# Mutating a minibinder against toxin HicA

The target is the bacterial toxin HicA.

Target sequence: MPRKLPQVSGDELLRALKRLGFVEQRQRGSHVHLKRLSDNRRLTVPIHKGKTIPPGTLRAILRDGELSVEDLIANL

Starting binder: TTEEDEEELEELIDAFIALAESGEGDDAEYYSAYNRALTNIFDREEEDETSLSTLLAETRRALRRLRRRRD

Predicted complex (target, then binder):
Amino acid sequence: MPRKLPQVSGDELLRALKRLGFVEQRQRGSHVHLKRLSDNRRLTVPIHKGKTIPPGTLRAILRDGELSVEDLIANL
Amino acid sequence: TTEEDEEELEELIDAFIALAESGEGDDAEYYSAYNRALTNIFDREEEDETSLSTLLAETRRALRRLRRRRD
Repeated sequence: MPRKLPQVSGDELLRALKRLGFVEQRQRGSHVHLKRLSDNRRLTVPIHKGKTIPPGTLRAILRDGELSVEDLIANL
Repeated sequence: TTEEDEEELEELIDAFIALAESGEGDDAEYYSAYNRALTNIFDREEEDETSLSTLLAETRRALRRLRRRRD
């Protein structure tokens, strides 16, 4: 069973995604767009200073990136 | 017109961001639709330019669908 979803900020998620092979492409307002160069998959991360990402949004990001909760935790 | 199409694409991206930020906060469906639209847009930038008008139409459609869900 997957581990419990951690509470992370957009900045923490962005850092973890970069360690997982995503490269920041563009920032639009409060959203950063990344691409994983190995398979060209793209993700968008909302960055709101001082706020954690809502759990549903975080799950959707992980699902769209084909990342496990364990992948995220290992790269925080 | 390519420059005008690129401007419209940027405006559509901004509209998706505004919609996502104006929602009830935690809405995975908005994120998924937004990320899919952006993925299509950025993939076009790496492909043949002849597909831009198609991407614009698809992106407008996706945005309208999300706006209707709010109504």

All structures and binding effects here are computed predictions, not experimental findings.

## Trial 1: E10->L, F42->D

Do E10->L and F42->D improve predicted binding over the baseline, the best design so far?

Prediction: No, they are roughly neutral, and the starting design stays. Binder L10 still touches target R28 but loses the salt bridge. Binder D42 trades packing against target R26 and H33 for a salt bridge to R42, while binder E45 loses its bridge to target R26. Gains and losses may cancel.

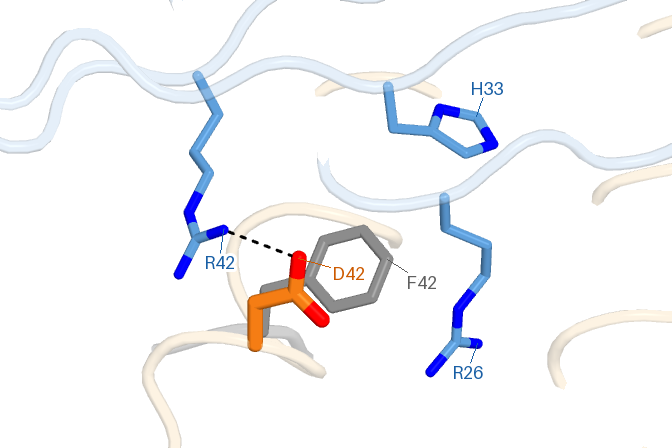
F42->D with target R26, H33 and R42, the old side chain gray, the new one orange and target residues blue. Dashes in these pictures mark polar contacts in a single prediction; only those that persist from model to model count as bonds in the text.

## Trial 2: E10->D, L38->M

How does the E10->D, L38->M variant stack up against the baseline?

Prediction: Ahead of it, so both mutations carry forward. Binder L38 only grazes target H33 and T44, whereas flexible M38 settles against H31 and T44. Binder D10 loses packing but keeps the salt bridge to target R28, which binder E6 now joins. Binder I17 and E21 gain contact with target P46 and P54. Methionine's reach may help, but neither mutation is tested alone.

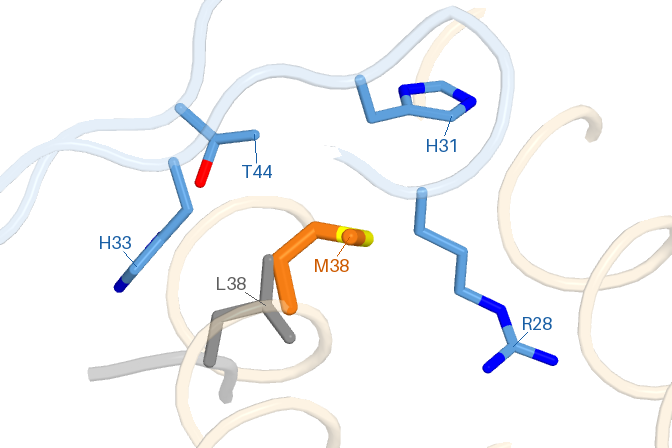
L38->M with target R28, H31, H33 and T44.

## Trial 3: Y34->P, M38->L

How do Y34->P and M38->L affect this binder?

Prediction: It probably underperforms the baseline by far, with no reliable bound structure. Both binder positions normally rest against target H31 and T44. Proline removes the tyrosine's ring and its hydrogen bond to H31, and may distort the binder's second helix.

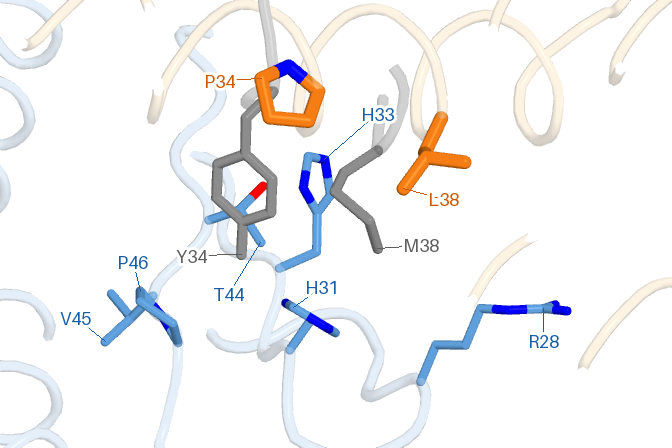
M38->L and Y34->P overlaid on the baseline pose, near target H31, H33 and T44.

## Trial 4: Y31->R, M38->L, E45->Q

Do Y31->R, M38->L and E45->Q improve predicted binding?

Prediction: No, they make it far worse, and the binder's placement is uncertain. Baseline Y31 hydrogen-bonds to the target's T44 backbone and nestles against T44, A60, I61 and D64, a partly nonpolar patch that may suit a ring better than arginine. Glutamine also cannot keep binder E45's salt bridges to target R26 and R28.

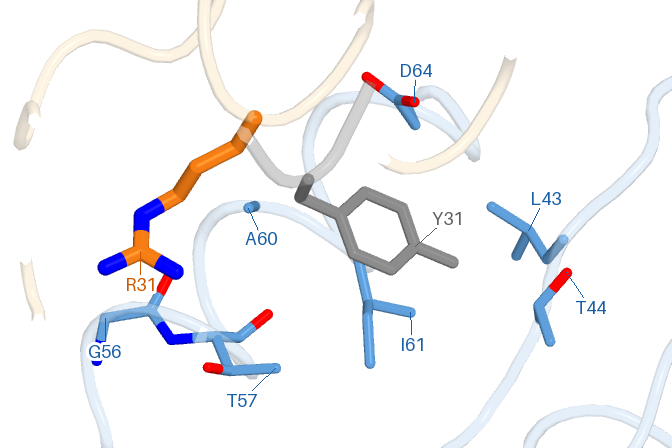
Y31->R overlaid on the baseline pose, near target T44, A60, I61 and D64.

## Trial 5: A15->S, A28->P, Y34->F

Where do A15->S, A28->P and Y34->F leave the binder relative to the baseline?

Prediction: Behind it, without a dependable pose. In the baseline, A15 has no lasting target contact and A28 touches target R63. Phenylalanine lacks the hydroxyl of binder Y34, so losing the hydrogen bond to target H31 is a plausible cause.

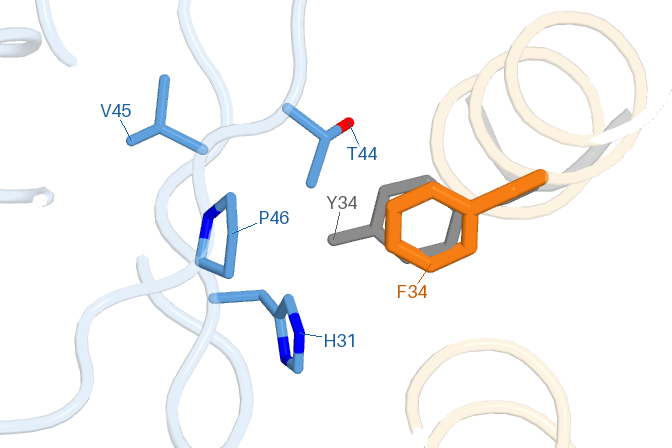
Y34->F with target H31, T44, V45 and P46.

## Trial 6: I13->L, E21->Y, F42->I

What effect do I13->L, E21->Y and F42->I have?

Prediction: The variant probably outperforms the baseline, and replaces it. Binder L13 keeps the contact with target H31. Binder Y21 reaches beyond target P54 to P46 and T57, and aromatic rings often pack well against prolines. The smaller binder I42 keeps target R26 and H33 but releases Q27 and R28, while binder M38 gains H33. Any of these changes could contribute.

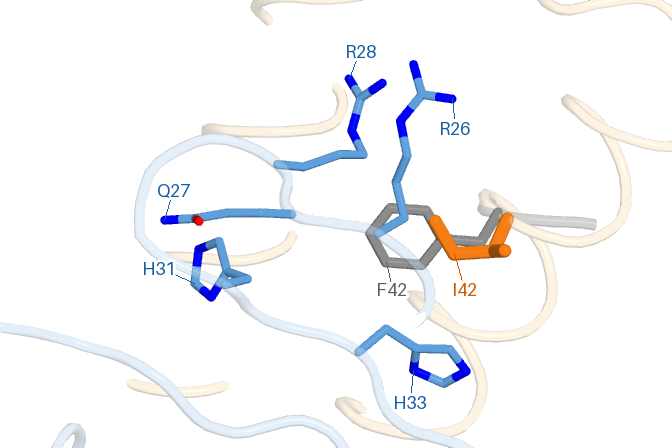
F42->I with target R26, Q27, R28 and H33.

## Trial 7: L13->H, Y21->Q

Are L13->H and Y21->Q expected to improve binding?

Prediction: No, modelled binding is far worse, and no trustworthy complex emerges. Binder L13 normally lies against target H31, and binder Y21 against target P46, P54 and T57. More polar replacements may pack less well at one or both sites.

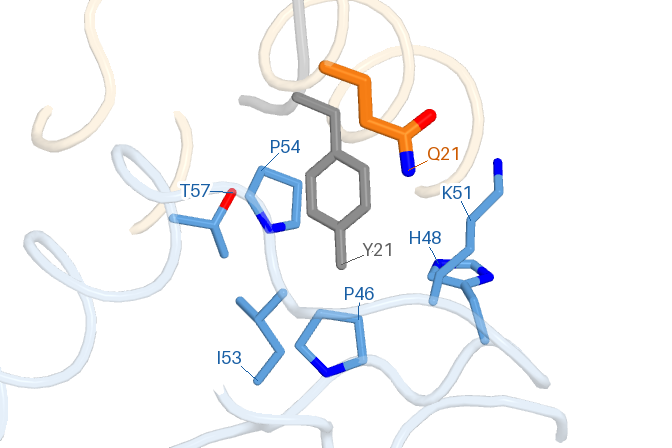
Y21->Q with target P46, H48, P54 and T57.

## Trial 8: I17->G, Y21->E, A28->P

How does the I17->G, Y21->E, A28->P variant compare with the baseline?

Prediction: It comes out ahead and becomes the baseline. Binder G17 gives up target P46 and only brushes H31, while binder Y34 picks up P46, perhaps using the freed space. Binder E21 loses packing with target T57, keeps P46 and P54, and hydrogen-bonds to H48. Binder P28 hardly meets the target. Binder D26 gains a salt bridge to target R59, as binder D27 leaves target G56. The new polar contacts may outweigh the lost packing.

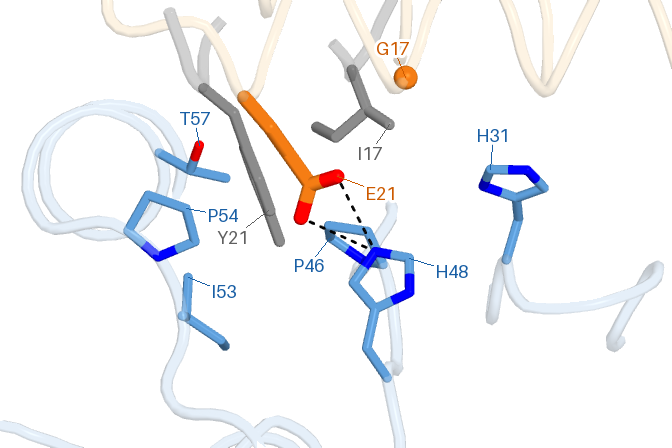
Y21->E and I17->G with target H31, P46, H48 and P54.

## Trial 9: E24->A, N35->A, I42->F

How does the binder fare with E24->A, N35->A and I42->F?

Prediction: It probably falls far short of the baseline, and cannot be placed reliably. Binder N35 hydrogen-bonds to the target backbone at R42 and T44 and to the T44 side chain, which alanine's methyl group cannot do. Binder E24 has no stable contact to lose, but enlarging binder I42 beside target R26 and H33 may also matter.

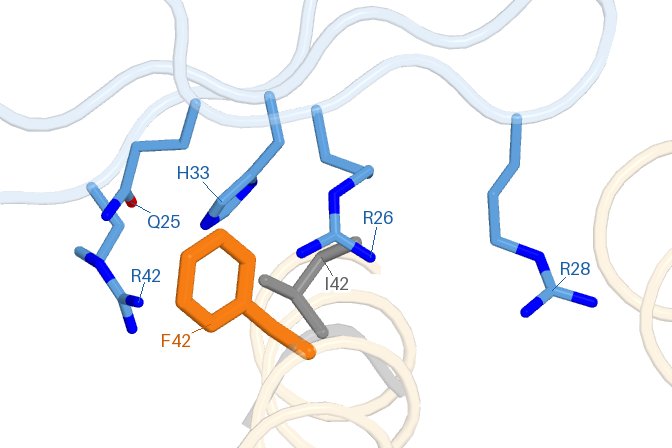
I42->F overlaid on the baseline pose, near target R26, R28 and H33.

## Trial 10: E24->A, N35->A, I41->V

Do E24->A, N35->A and I41->V strengthen predicted binding?

Prediction: No, they weaken it greatly, leaving the pose unresolved. Valine shortens binder I41, which touches target R28. Binder I42 is intact this time, pointing to the mutations shared with trial 9. Of those, N35->A is the likelier cause because it removes hydrogen bonds to a target strand.

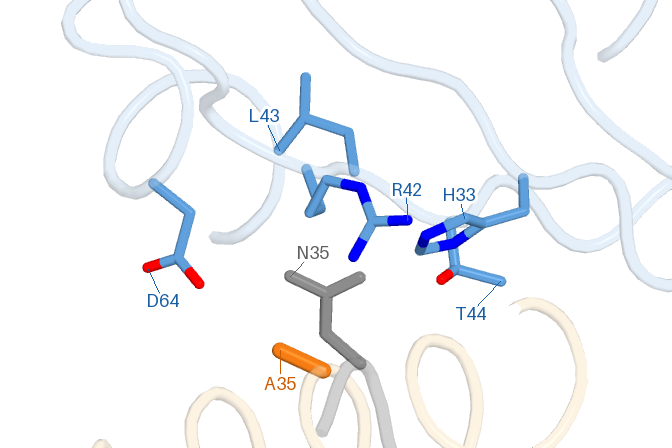
N35->A overlaid on the baseline pose, near target R42, L43 and T44.

## Trial 11: L13->I, I42->F, R61->E

How does the L13->I, I42->F, R61->E variant measure up to the baseline?

Prediction: It falls behind. Binder I13 adds contact with target R28, binder F42 with target Q27 and R28, and binder P28 with target R63. Binder position 61 makes no steady contact either way. However, binder M38 loses target R28 and H33, and binder Y34 loses target P46. The bulky ring may gain contacts at its neighbours' expense.

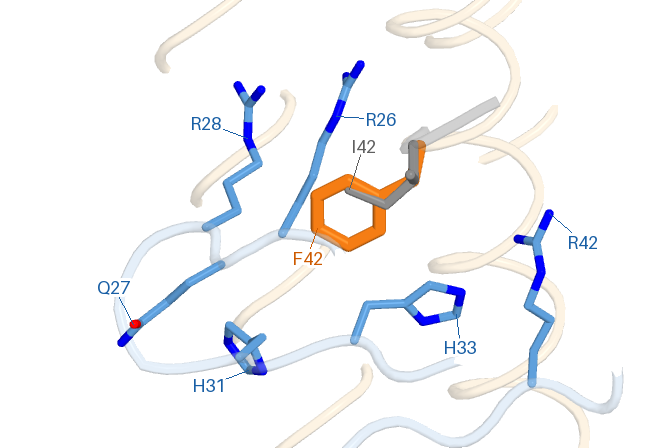
I42->F with target R26, Q27, R28 and H33.

## Trial 12: Y34->F, I42->F, E58->I

What do Y34->F, I42->F and E58->I do to this binder?

Prediction: It probably underperforms the baseline. Binder F34 still meets target H31 and T44, but loses P46 and the H31 hydrogen bond. Binder F42 adds target R28, and binder I58 makes no lasting contact. In the binder's first helix, E6 and A20 lose hydrogen bonds while D14 and E21 gain them. Both phenylalanine mutations appear in earlier setbacks, so either may be responsible.

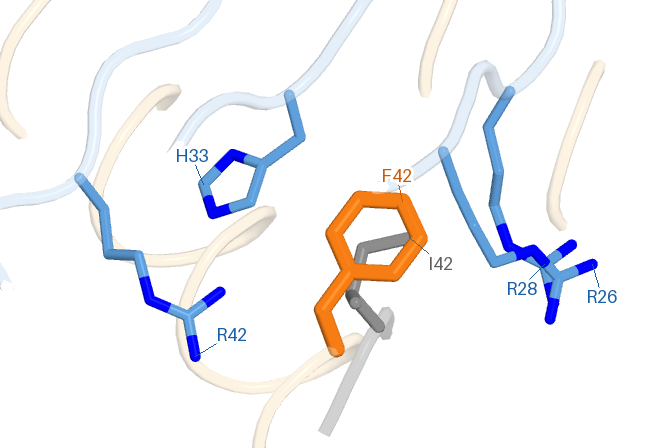
I42->F with target R26, R28, H33 and R42.

## Trial 13: E6->D, E21->Q, I41->K

Do E6->D, E21->Q and I41->K improve modelled binding?

Prediction: No, it is far worse, with no convincing bound arrangement. Binder E6 and I41 both normally contact target R28, so a shorter acid may miss that arginine and lysine may repel it. Binder Q21 also removes a charge beside target H48.

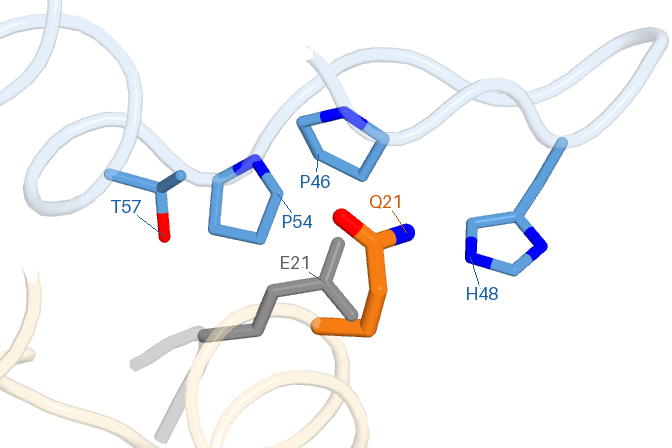
E21->Q with target P46, H48, P54 and T57.

## Trial 14: P28->D, N35->D, M38->S

Where does the P28->D, N35->D, M38->S variant stand against the baseline?

Prediction: Far behind, with its pose in doubt. Binder P28 has little contact to lose. Aspartate resembles binder N35 in shape, but its side chain cannot donate hydrogen bonds to the target backbone. Serine is probably too small to replace binder M38 across target R28, H31, H33 and T44.

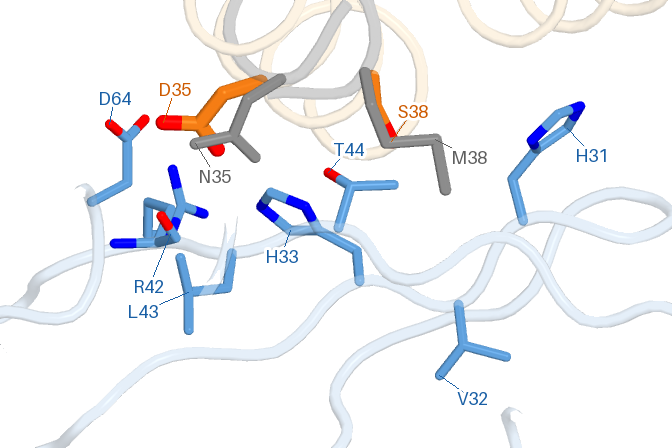
N35->D and M38->S overlaid on the baseline pose, near target H31, H33, R42 and T44.

## Trial 15: E21->R, Y31->D, Y34->M

How do E21->R, Y31->D and Y34->M affect the design?

Prediction: It probably trails the baseline widely, and finds no credible pose. Both binder tyrosines that meet target T44 disappear, along with their hydrogen bonds, and binder position 21 reverses charge beside target H48. These effects cannot be separated.

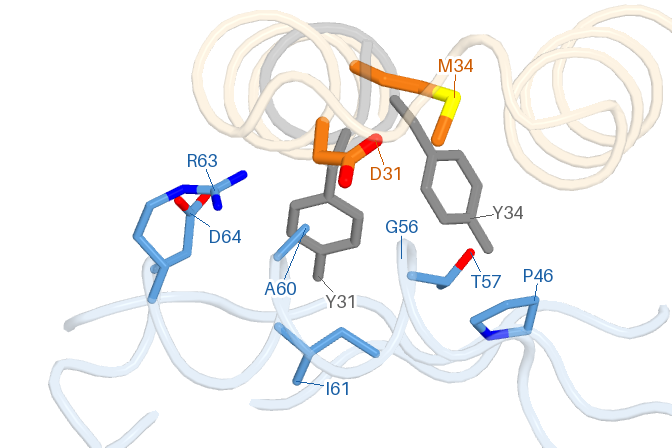
Y31->D and Y34->M overlaid on the baseline pose, near target P46, A60, I61 and D64.

## Trial 16: E21->H, Y34->K, I41->L

Are E21->H, Y34->K and I41->L predicted to improve binding?

Prediction: No, computed binding is far worse. Binder K34 still hydrogen-bonds to target H31 but loses T44 and P46, suggesting that the bond alone is insufficient. Binder H21 exchanges target P46 and H48 for a hydrogen bond to T57. Binder L41 still touches target R28, but binder E6 loses its hydrogen bond there and binder D10 its salt bridge.

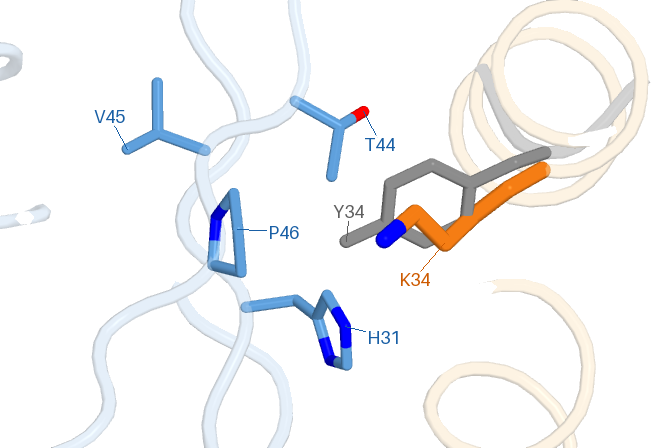
Y34->K with target H31, T44, V45 and P46.

## The design with E10->D, I13->L, I17->G, A28->P, L38->M and F42->I

The best design comes from trial 8. It is predicted to bind far better than the start, with a confidently modelled interface.

Final sequence: TTEEDEEELDELLDAFGALAESGEGDDPEYYSAYNRAMTNIIDREEEDETSLSTLLAETRRALRRLRRRRD

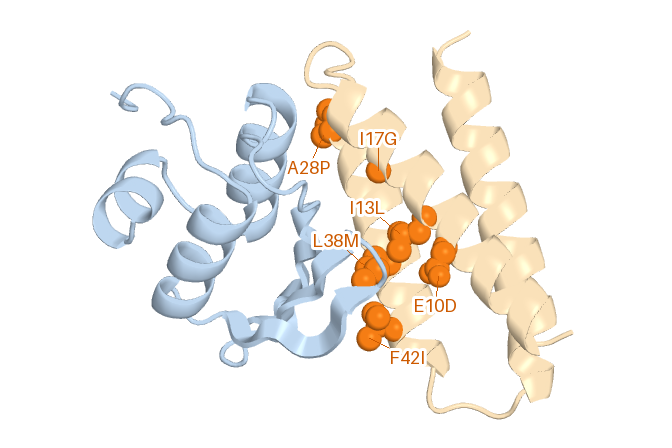
The final complex, with the target pale blue, the binder pale orange and side chains that differ from the start as orange spheres.

## What HicA wants from a binder

The predictions favor a core of binder Y31, Y34 and N35 around target T44: tyrosines that both pack and hydrogen-bond, and an amide that pairs with the strand's backbone. Nearby, they favor nonpolar binder residues: L13 and flexible M38 against target H31, I41 against target R28, and compact I42 against target R26 and H33.

Acidic binder residues meet the target's arginines: E6 and D10 pair with R28, E45 with R26 and R28, D43 with R42, and D26 with R59. Glutamate or tyrosine suits binder position 21, beside target P46 and P54.

Because every trial combines mutations, single-position lessons remain inferences. The predictions argue against replacing binder Y31, Y34 or N35, even with close analogues, and against shrinking M38, restoring F42 or placing positive charge beside target R28.